The binder, a nanobody, covers a patch of strands and loops on an SMI1/KNR4 family protein from Flavobacterium. The strands offer mostly hydrophobic side chains, and the loops around them carry prolines, asparagines and charged residues. All structures and changes in binding described here are computational predictions that no measurement has confirmed.

Target sequence: MKYKFYKEVIEDLVTLGIMPEEKKYQIIFRFGDSGWTPQKAQEIIDGVEKNKTLAADKDPYVWGNEDITVFANKNGVLLIDKMAMRAKQDVEPLELSHQEFYAFMQDFKKFIEENH

Starting nanobody: DVQLVESGGGSVQAGGSLRLSCAASGKTFGIDAMGWFRQAPGKEREGVAAGVVFVDYTYYADSVKGRFTVSLDNAENTVYLQMNSLKPEDTALYYCAAALNYRSRGWRPDDVDYWGQGTQVTVSS

Co-folded model of the target and the binder:
């Protein structure tokens, strides 16, 4: 998965996000948000990891903003494009392994730490 | 274990509507998708529609898009299928299905952990 992080400031609003460099991963652009903190990123990481190891009472982990939902179960992580759904576009969820999502979110958390 | 009980099947004329219901009972923890399959005589069981629990994502087979609507009532562990503009080709045994670990590869029988017994839908010309 290839991407770069970005910071955008419009008036007093700071947006931190991810610019995908591959068509397959375009949905990760939806992570762009004005409310990112390192703690918020860590909470998502912890929620996904908890679902990776829980054996029995295993409701999926769900996190989202207006544009994307992160849905995690024992198989992995689904990224659901809520903006495409509102626009009635037929875009399937992107499936990532827990490891792919963890590596990606750790990188993004580090960027948030340096830029929030 | 999880038990799935379908209801709402029957006979209608082409252009008619039916609403199917399926209630889940038992140890429903970990179900992350519920939906519907169908099997016509001499054909393979095929995915019709599914809803993913706790999110607004729904899957539909191309043959039913715009005519069928799946919905979930998470509080009642119940999935519904509203079937409008029914065609004779929709005649089949309809199965409720639940998955413990939904995957983004369509709504396939291999993804299903629990099956209902099926309810017959017959659409006459």
């Amino acid at each position: 998965m290839k991407y770069k992080f970005y910071k955008e400031v419009i008036e007093d609003l700071v947006t931190l996000g991810i610019m995908p460099e591959e068509k397959k991963y375009q949905i990760i652009f939806r992570f762009g948000d004005s409310g990112w903190t390192p703690q918020k990123a860590q909470e998502i990481i912890d929620g996904v990891e908890k679902n990776k190891t829980l054996a029995a009472d295993k409701d999926p982990y769900v996190w989202g903003n207006e544009d994307i939902t992160v849905f995690a179960n024992k198989n992995g992580v689904l990224l659901i494009d809520k903006m495409a759904m509102r626009a009635k576009q037929d875009v399937e969820p992107l499936e990532l392994s827990h490891q792919e999502f963890y590596a990606f979110m750790q990188d993004f958390k580090k960027f948030i730490e340096e830029n929030h | 274990d999880v038990q799935l009980v379908e209801s709402g099947g029957g006979s209608v004329q082409a252009g008619g509507s039916l609403r199917l219901s399926c209630a889940a009972s038992g140890k429903t923890f970990g179900i992350d998708a519920m939906g519907w399959f169908r099997q016509a005589p001499g054909k393979e069981r095929e995915g019709v529609a599914a809803g993913v629990v706790f999110v607004d994502y729904t899957y539909y087979a191309d043959s039913v898009k715009g005519r069928f609507t799946v919905s979930l009532d998470n509080a009642e562990n119940t999935v519904y299928l509203q079937m409008n503009s029914l065609k004779p080709e929709d005649t089949a045994l309809y199965y409720c299905a639940a998955a413990l670990n939904y995957r983004s590869r369509g709504w396939r029988p291999d993804d299903v952990d629990y099956w209902g017994q099926g309810t017959q839908v017959t659409v006459s010309s």

Numbering runs sequentially along each chain and follows no antibody scheme. Every substitution is in the binder, and each variant is built from and compared with the incumbent, the best design so far.

## Variant 1: position 101

The substitution p.Asn101Tyr replaces a CDR3 residue that lies against target Asn73, Lys74 and Asn75, hydrogen bonding to the Lys74 backbone and, through its own backbone, to Asn75. Predicted binding is much weaker, and the starting design stays the incumbent. No reliable pose emerges; the ring may be too bulky for this loop.

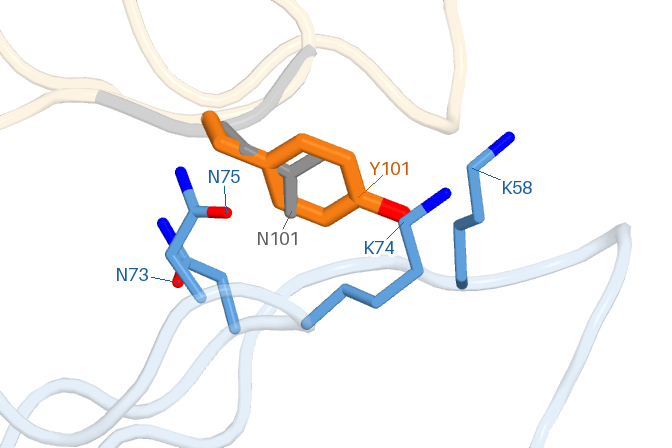
The p.Asn101Tyr variant laid onto the earlier pose near target Asn73, Lys74 and Asn75, with the old side chain gray, the new one orange and target residues blue. Each close-up shows one of several predicted models, with close polar atoms joined by dashes; the discussion ignores those that don't recur across predictions.

## Variant 2: positions 102 and 104

This variant pairs p.Tyr102Thr with p.Ser104Gly in CDR3. Tyr102 rests on target Leu78 and makes a backbone hydrogen bond to Asn73, while Ser104 touches target Pro93 and hydrogen bonds to its backbone and to Glu95. The variant is predicted to bind far more weakly and is dropped. Its placement is uncertain, but lost packing and a more flexible loop could both contribute.

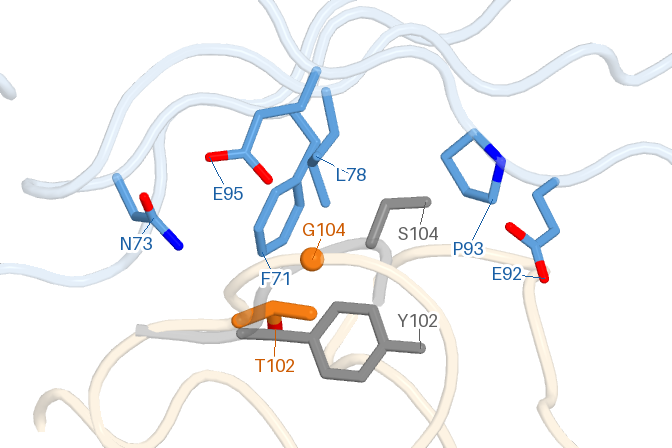
The p.Tyr102Thr and p.Ser104Gly variant laid onto the earlier pose near target Asn73, Leu78, Pro93 and Glu95.

## Variant 3: position 54

In CDR2, p.Phe54Tyr adds a hydroxyl to a ring lying on target Asp59 and Pro60. Predicted binding is stronger, making this the incumbent. Tyr54 keeps the same partners, so the contacts do not explain the gain, though a hydroxyl may suit the polar surroundings of Asp59.

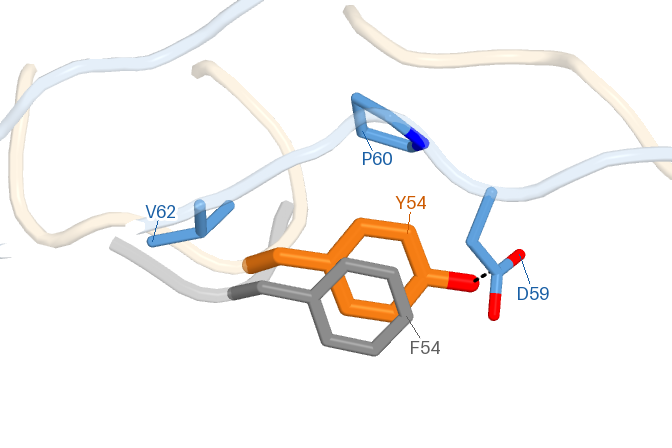
The p.Phe54Tyr substitution beside target Asp59, Pro60 and Val62.

## Variant 4: position 32

The substitution p.Asp32Glu lengthens a CDR1 side chain that touches target Pro60 and Phe71 and hydrogen bonds to Asn73. The variant is predicted to bind more weakly, and Asp32 stays. Glu32 keeps Phe71 and the hydrogen bond but trades Pro60 for packing against Asn73. Binder Tyr54 gains Phe71, while binder Asn101 loses its packing on Asn73 and its hydrogen bonds to Lys74 and Asn75. The extra length probably disturbs the neighboring CDR3.

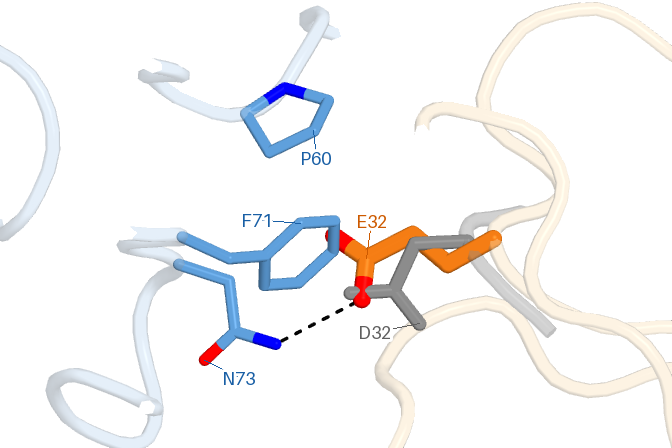
The p.Asp32Glu substitution beside target Pro60, Phe71 and Asn73.

## Variant 5: positions 29, 30 and 55

Here p.Phe29Tyr and p.Gly30Tyr in CDR1 accompany p.Val55Ile in CDR2. Phe29 rests on target Asp57, Gly30 grazes Ala56 and Lys58, and Val55 sits against Val62, Phe71 and Ile80. Much weaker predicted binding rules the combination out. The complex cannot be modelled with confidence. Each substitution adds bulk, so crowding is plausible, but none can be singled out.

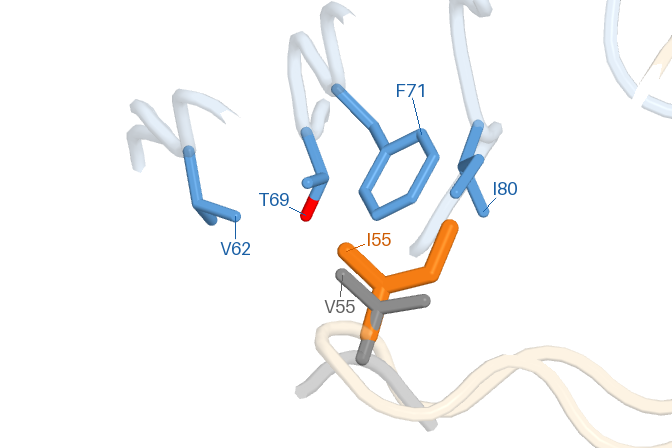
The p.Val55Ile substitution laid onto the earlier pose among target Val62, Thr69, Phe71 and Ile80.

## Variant 6: position 29

On its own, p.Phe29Gly removes the ring that lies against target Asp57. Predicted binding is weaker, and the incumbent stands. Gly29 hardly reaches Asp57, which suggests that the ring supplies useful packing in this background.

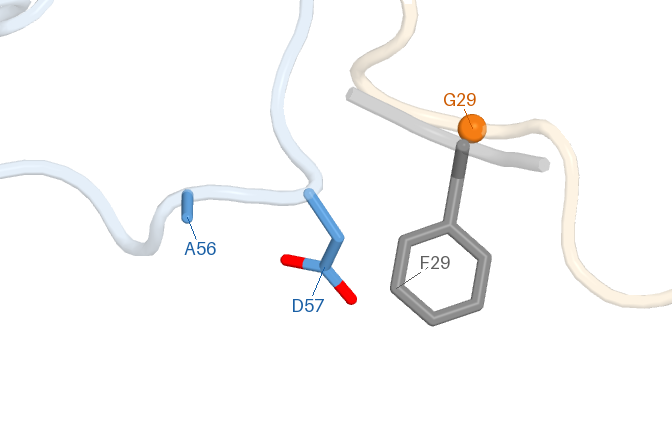
The p.Phe29Gly substitution near target Ala56 and Asp57.

## Variant 7: positions 52 and 104

This variant combines p.Val52Leu in CDR2 with p.Ser104Ala in CDR3. Val52 touches target Phe71, and Ser104 has the Pro93 and Glu95 contacts described above. It is predicted to bind more tightly, and both substitutions carry forward. Leu52 only brushes target Ile80. Ala104 gives up the hydrogen bond to Pro93, keeps its backbone bond to Glu95, and packs against both Leu78 and Pro93. A methyl group may suit that nonpolar spot, although the two effects are not separated.

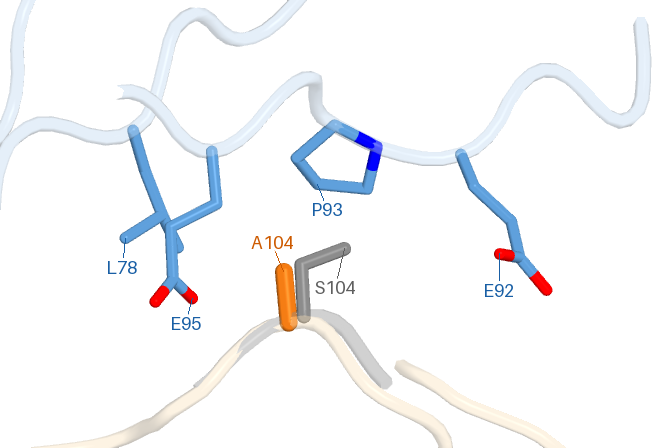
The p.Ser104Ala substitution among target Leu78, Glu92, Pro93 and Glu95.

## Variant 8: position 32

The substitution p.Asp32Glu returns in the new incumbent, where Asp32 touches target Phe71 and hydrogen bonds to Asn73. Again predicted binding is weaker, and the variant is set aside. Glu32 retains those contacts and presses on Asn73, and binder Phe29 gains target Asp59. Binder Asn101 loses the same interactions as before, supporting the idea that glutamate is too long here.

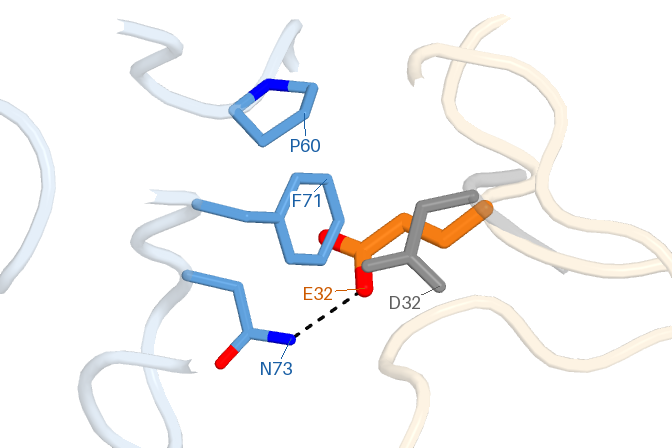
The p.Asp32Glu substitution in the newer background, with target Pro60, Phe71 and Asn73.

## Variant 9: positions 29 and 102

With p.Phe29Ser and p.Tyr102Trp, one side chain shrinks and another grows. Phe29 now only skims target Lys58, while Tyr102 has its Leu78 packing and backbone bond to Asn73. The pair is predicted to bind more weakly and is not kept. Ser29 grazes target Asp57, and Trp102 preserves the tyrosine's contacts while adding Pro93. These contacts leave the decline unexplained.

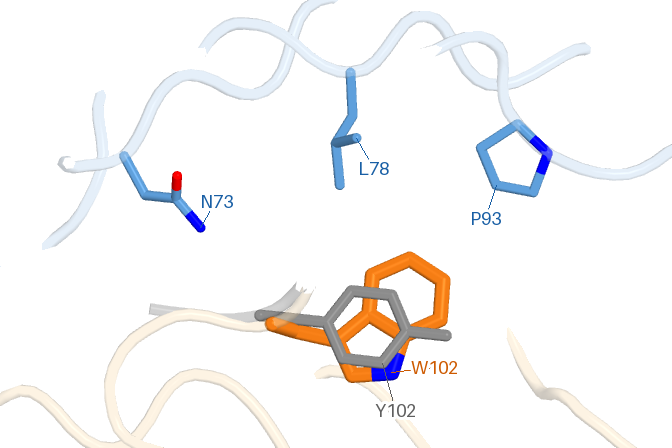
The p.Tyr102Trp substitution beside target Asn73, Leu78 and Pro93.

## Variant 10: positions 29, 100 and 101

Here p.Phe29Gly comes with p.Leu100Thr and p.Asn101Val in CDR3. Phe29 skims target Lys58, and Leu100 has no consistent partner. Asn101 lies against target Asn73 and Lys74 and hydrogen bonds to Lys74 and Asn75. Predicted binding is stronger, and all three enter the incumbent.

Gly29 brushes target Ala56 and Asp57, Thr100 makes no lasting contact, and Val101 rests on Asn75 without the earlier hydrogen bonds. Binder Leu52 now reaches target Phe71. Better hydrophobic packing may offset the lost bonds, but no single substitution can take the credit. Phe29 also has less contact to lose than in variant 6.

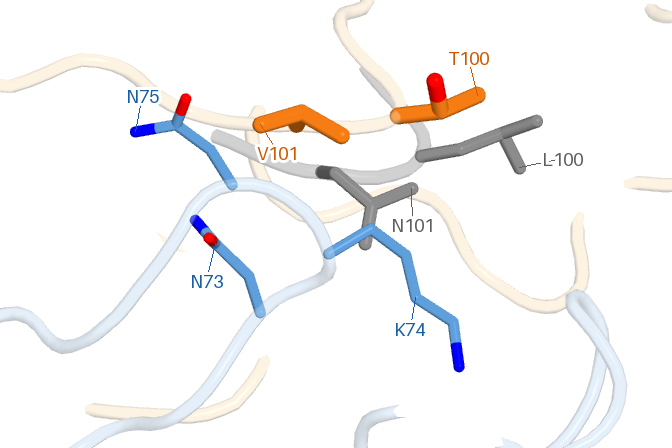
The p.Asn101Val and p.Leu100Thr substitutions near target Asn73, Lys74 and Asn75.

## Variant 11: position 103

The substitution p.Arg103Leu replaces a CDR3 residue that lies against target Asn75 and Glu95 and forms a salt bridge with the latter. Predicted binding is far weaker, so Arg103 stays. Leu103 scarcely touches either partner, binder Leu52 leaves Phe71, and binder Tyr102 loses its backbone bond to Asn73. Arginine's reach and positive charge appear to anchor more than its own position.

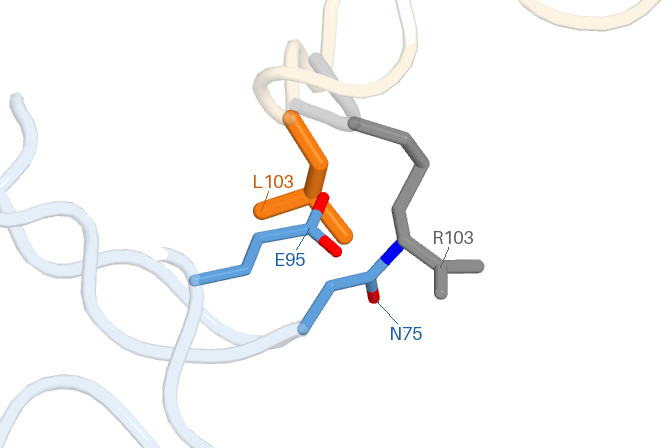
The p.Arg103Leu substitution beside target Asn75 and Glu95.

## Variant 12: positions 54 and 101

This variant joins p.Tyr54Phe to p.Val101Asp. Tyr54 covers target Asp59, Pro60 and Phe71, and Val101 touches Asn75. It is predicted to bind more weakly, leaving the incumbent in place. Asp101 recovers asparagine's contacts, binder Gly30 gains a backbone bond with target Asp57, and binder Asp32 reaches Pro60. However, Phe54 loses Phe71 and binder Val55 loses Ile80. The added polar contacts may not repay that packing, and variant 3 also favors tyrosine.

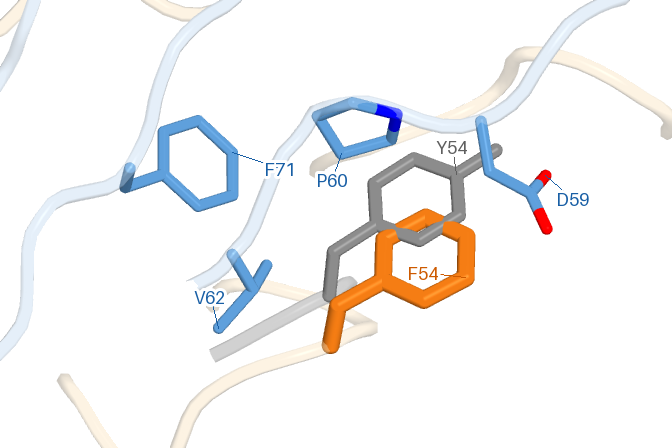
The p.Tyr54Phe substitution among target Asp59, Pro60, Val62 and Phe71.

## Variant 13: positions 29 and 103

The substitutions are p.Gly29Leu, at a residue grazing target Ala56 and Asp57, and p.Arg103Tyr, at the residue touching Asn75 and paired with Glu95. Weaker predicted binding means neither is kept. Leu29 settles on Asp57 and Tyr103 retains Asn75, but the salt bridge disappears. Binder Leu52 and Val101 lose Phe71 and Asn75, respectively. Given variant 11, the missing charge is the likelier cause.

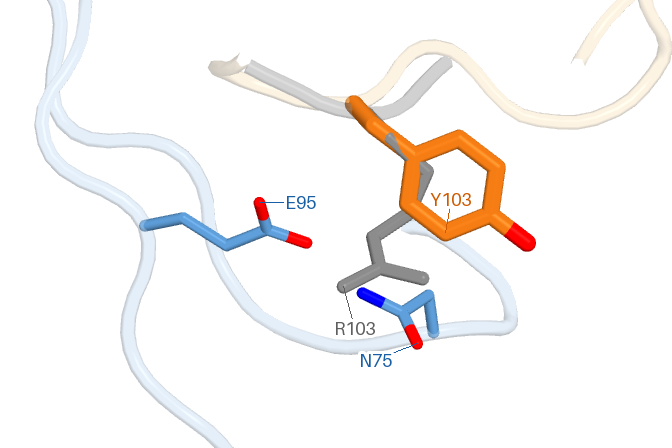
The p.Arg103Tyr substitution beside target Asn75 and Glu95.

## Variant 14: positions 29, 32 and 56

Here p.Gly29Gln and p.Asp32Ser accompany p.Asp56Glu in CDR2. Gly29 brushes target Ala56 and Asp57, Asp32 touches Phe71 and bonds to Asn73, and Asp56 skims Met85. The variant is predicted to bind much more weakly and is discarded.

Gln29 lightly touches the target from Ala56 to Asp59, while Ser32 and Glu56 keep their predecessors' contacts. Binder Val53 gains Pro60 and Phe71, but Tyr54 loses Phe71 and Val55 loses Thr69 and Ile80. A shift of CDR2 may be responsible, though its trigger is unclear.

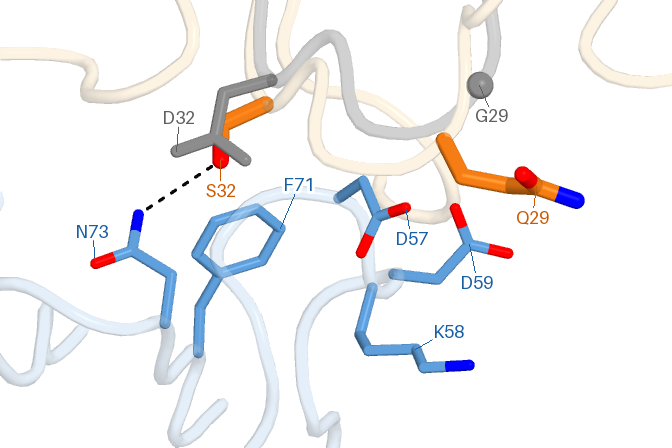
The p.Asp32Ser and p.Gly29Gln substitutions near target Asp57, Lys58, Asp59, Phe71 and Asn73.

## Variant 15: positions 29 and 52

Together, p.Gly29Phe and p.Leu52Val restore two starting residues. Gly29 grazes target Ala56 and Asp57, and Leu52 rests on Phe71. Predicted binding is weaker, and the incumbent holds. Phe29 packs against Ala56 and Asp57 and Val52 keeps Phe71, but binder Val101 loses Asn75. That loss may matter, although the contacts do not show which substitution causes it.

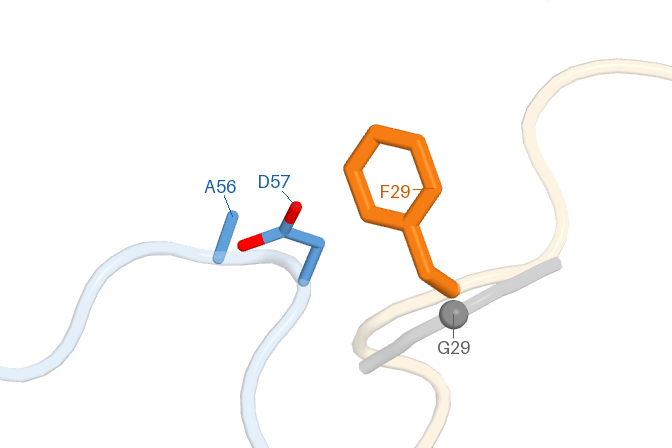
The p.Gly29Phe substitution beside target Ala56 and Asp57.

## What the target wants

The overall best is variant 10, predicted to bind much more tightly than the start, with a confidently modelled interface. It carries p.Phe29Gly, p.Val52Leu, p.Phe54Tyr, p.Leu100Thr, p.Asn101Val and p.Ser104Ala.

Final nanobody: DVQLVESGGGSVQAGGSLRLSCAASGKTGGIDAMGWFRQAPGKEREGVAAGLVYVDYTYYADSVKGRFTVSLDNAENTVYLQMNSLKPEDTALYYCAAATVYRARGWRPDDVDYWGQGTQVTVSS

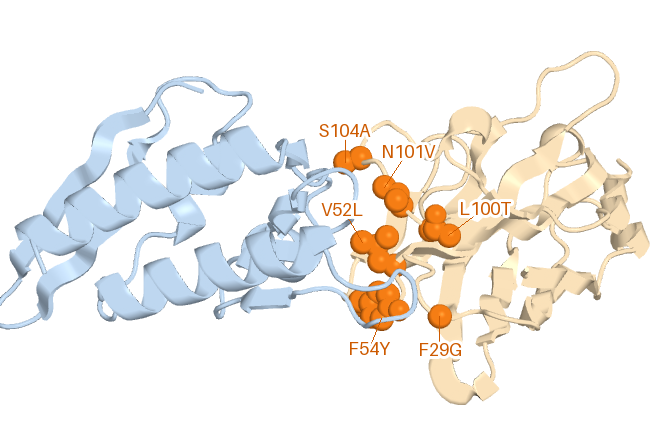
The final complex, with the target pale blue, the binder pale orange and side chains that differ from the start as orange spheres.

The predictions favor hydrophobic cover over the target's strands. Binder Leu52, Tyr54 and Val55 converge on target Phe71, with Val55 extending to Val62, Thr69 and Ile80, and binder Tyr57 lying on Ile80 and Pro93. Tyrosine is preferred to phenylalanine at binder position 54.

Around that patch, they favor a short aspartate at binder position 32 for target Asn73 and a long, positive arginine at 103 for Glu95. The best CDR3 also has compact, nonpolar Val101 and Ala104, both introduced alongside other substitutions, and retains Tyr102 with its backbone bond to Asn73. In the framework, binder Lys65 forms a salt bridge with target Asp90, and binder Asp62 brings a like charge close by; neither position is tested.

Binder position 29 appears to depend on its background, and extra contact there is no guarantee of stronger predicted binding. The predictions argue against lengthening Asp32, placing a bulky ring at 101, removing the charge at 103, shrinking 102 and 104 together, or gaining peripheral contacts at the expense of CDR2 packing.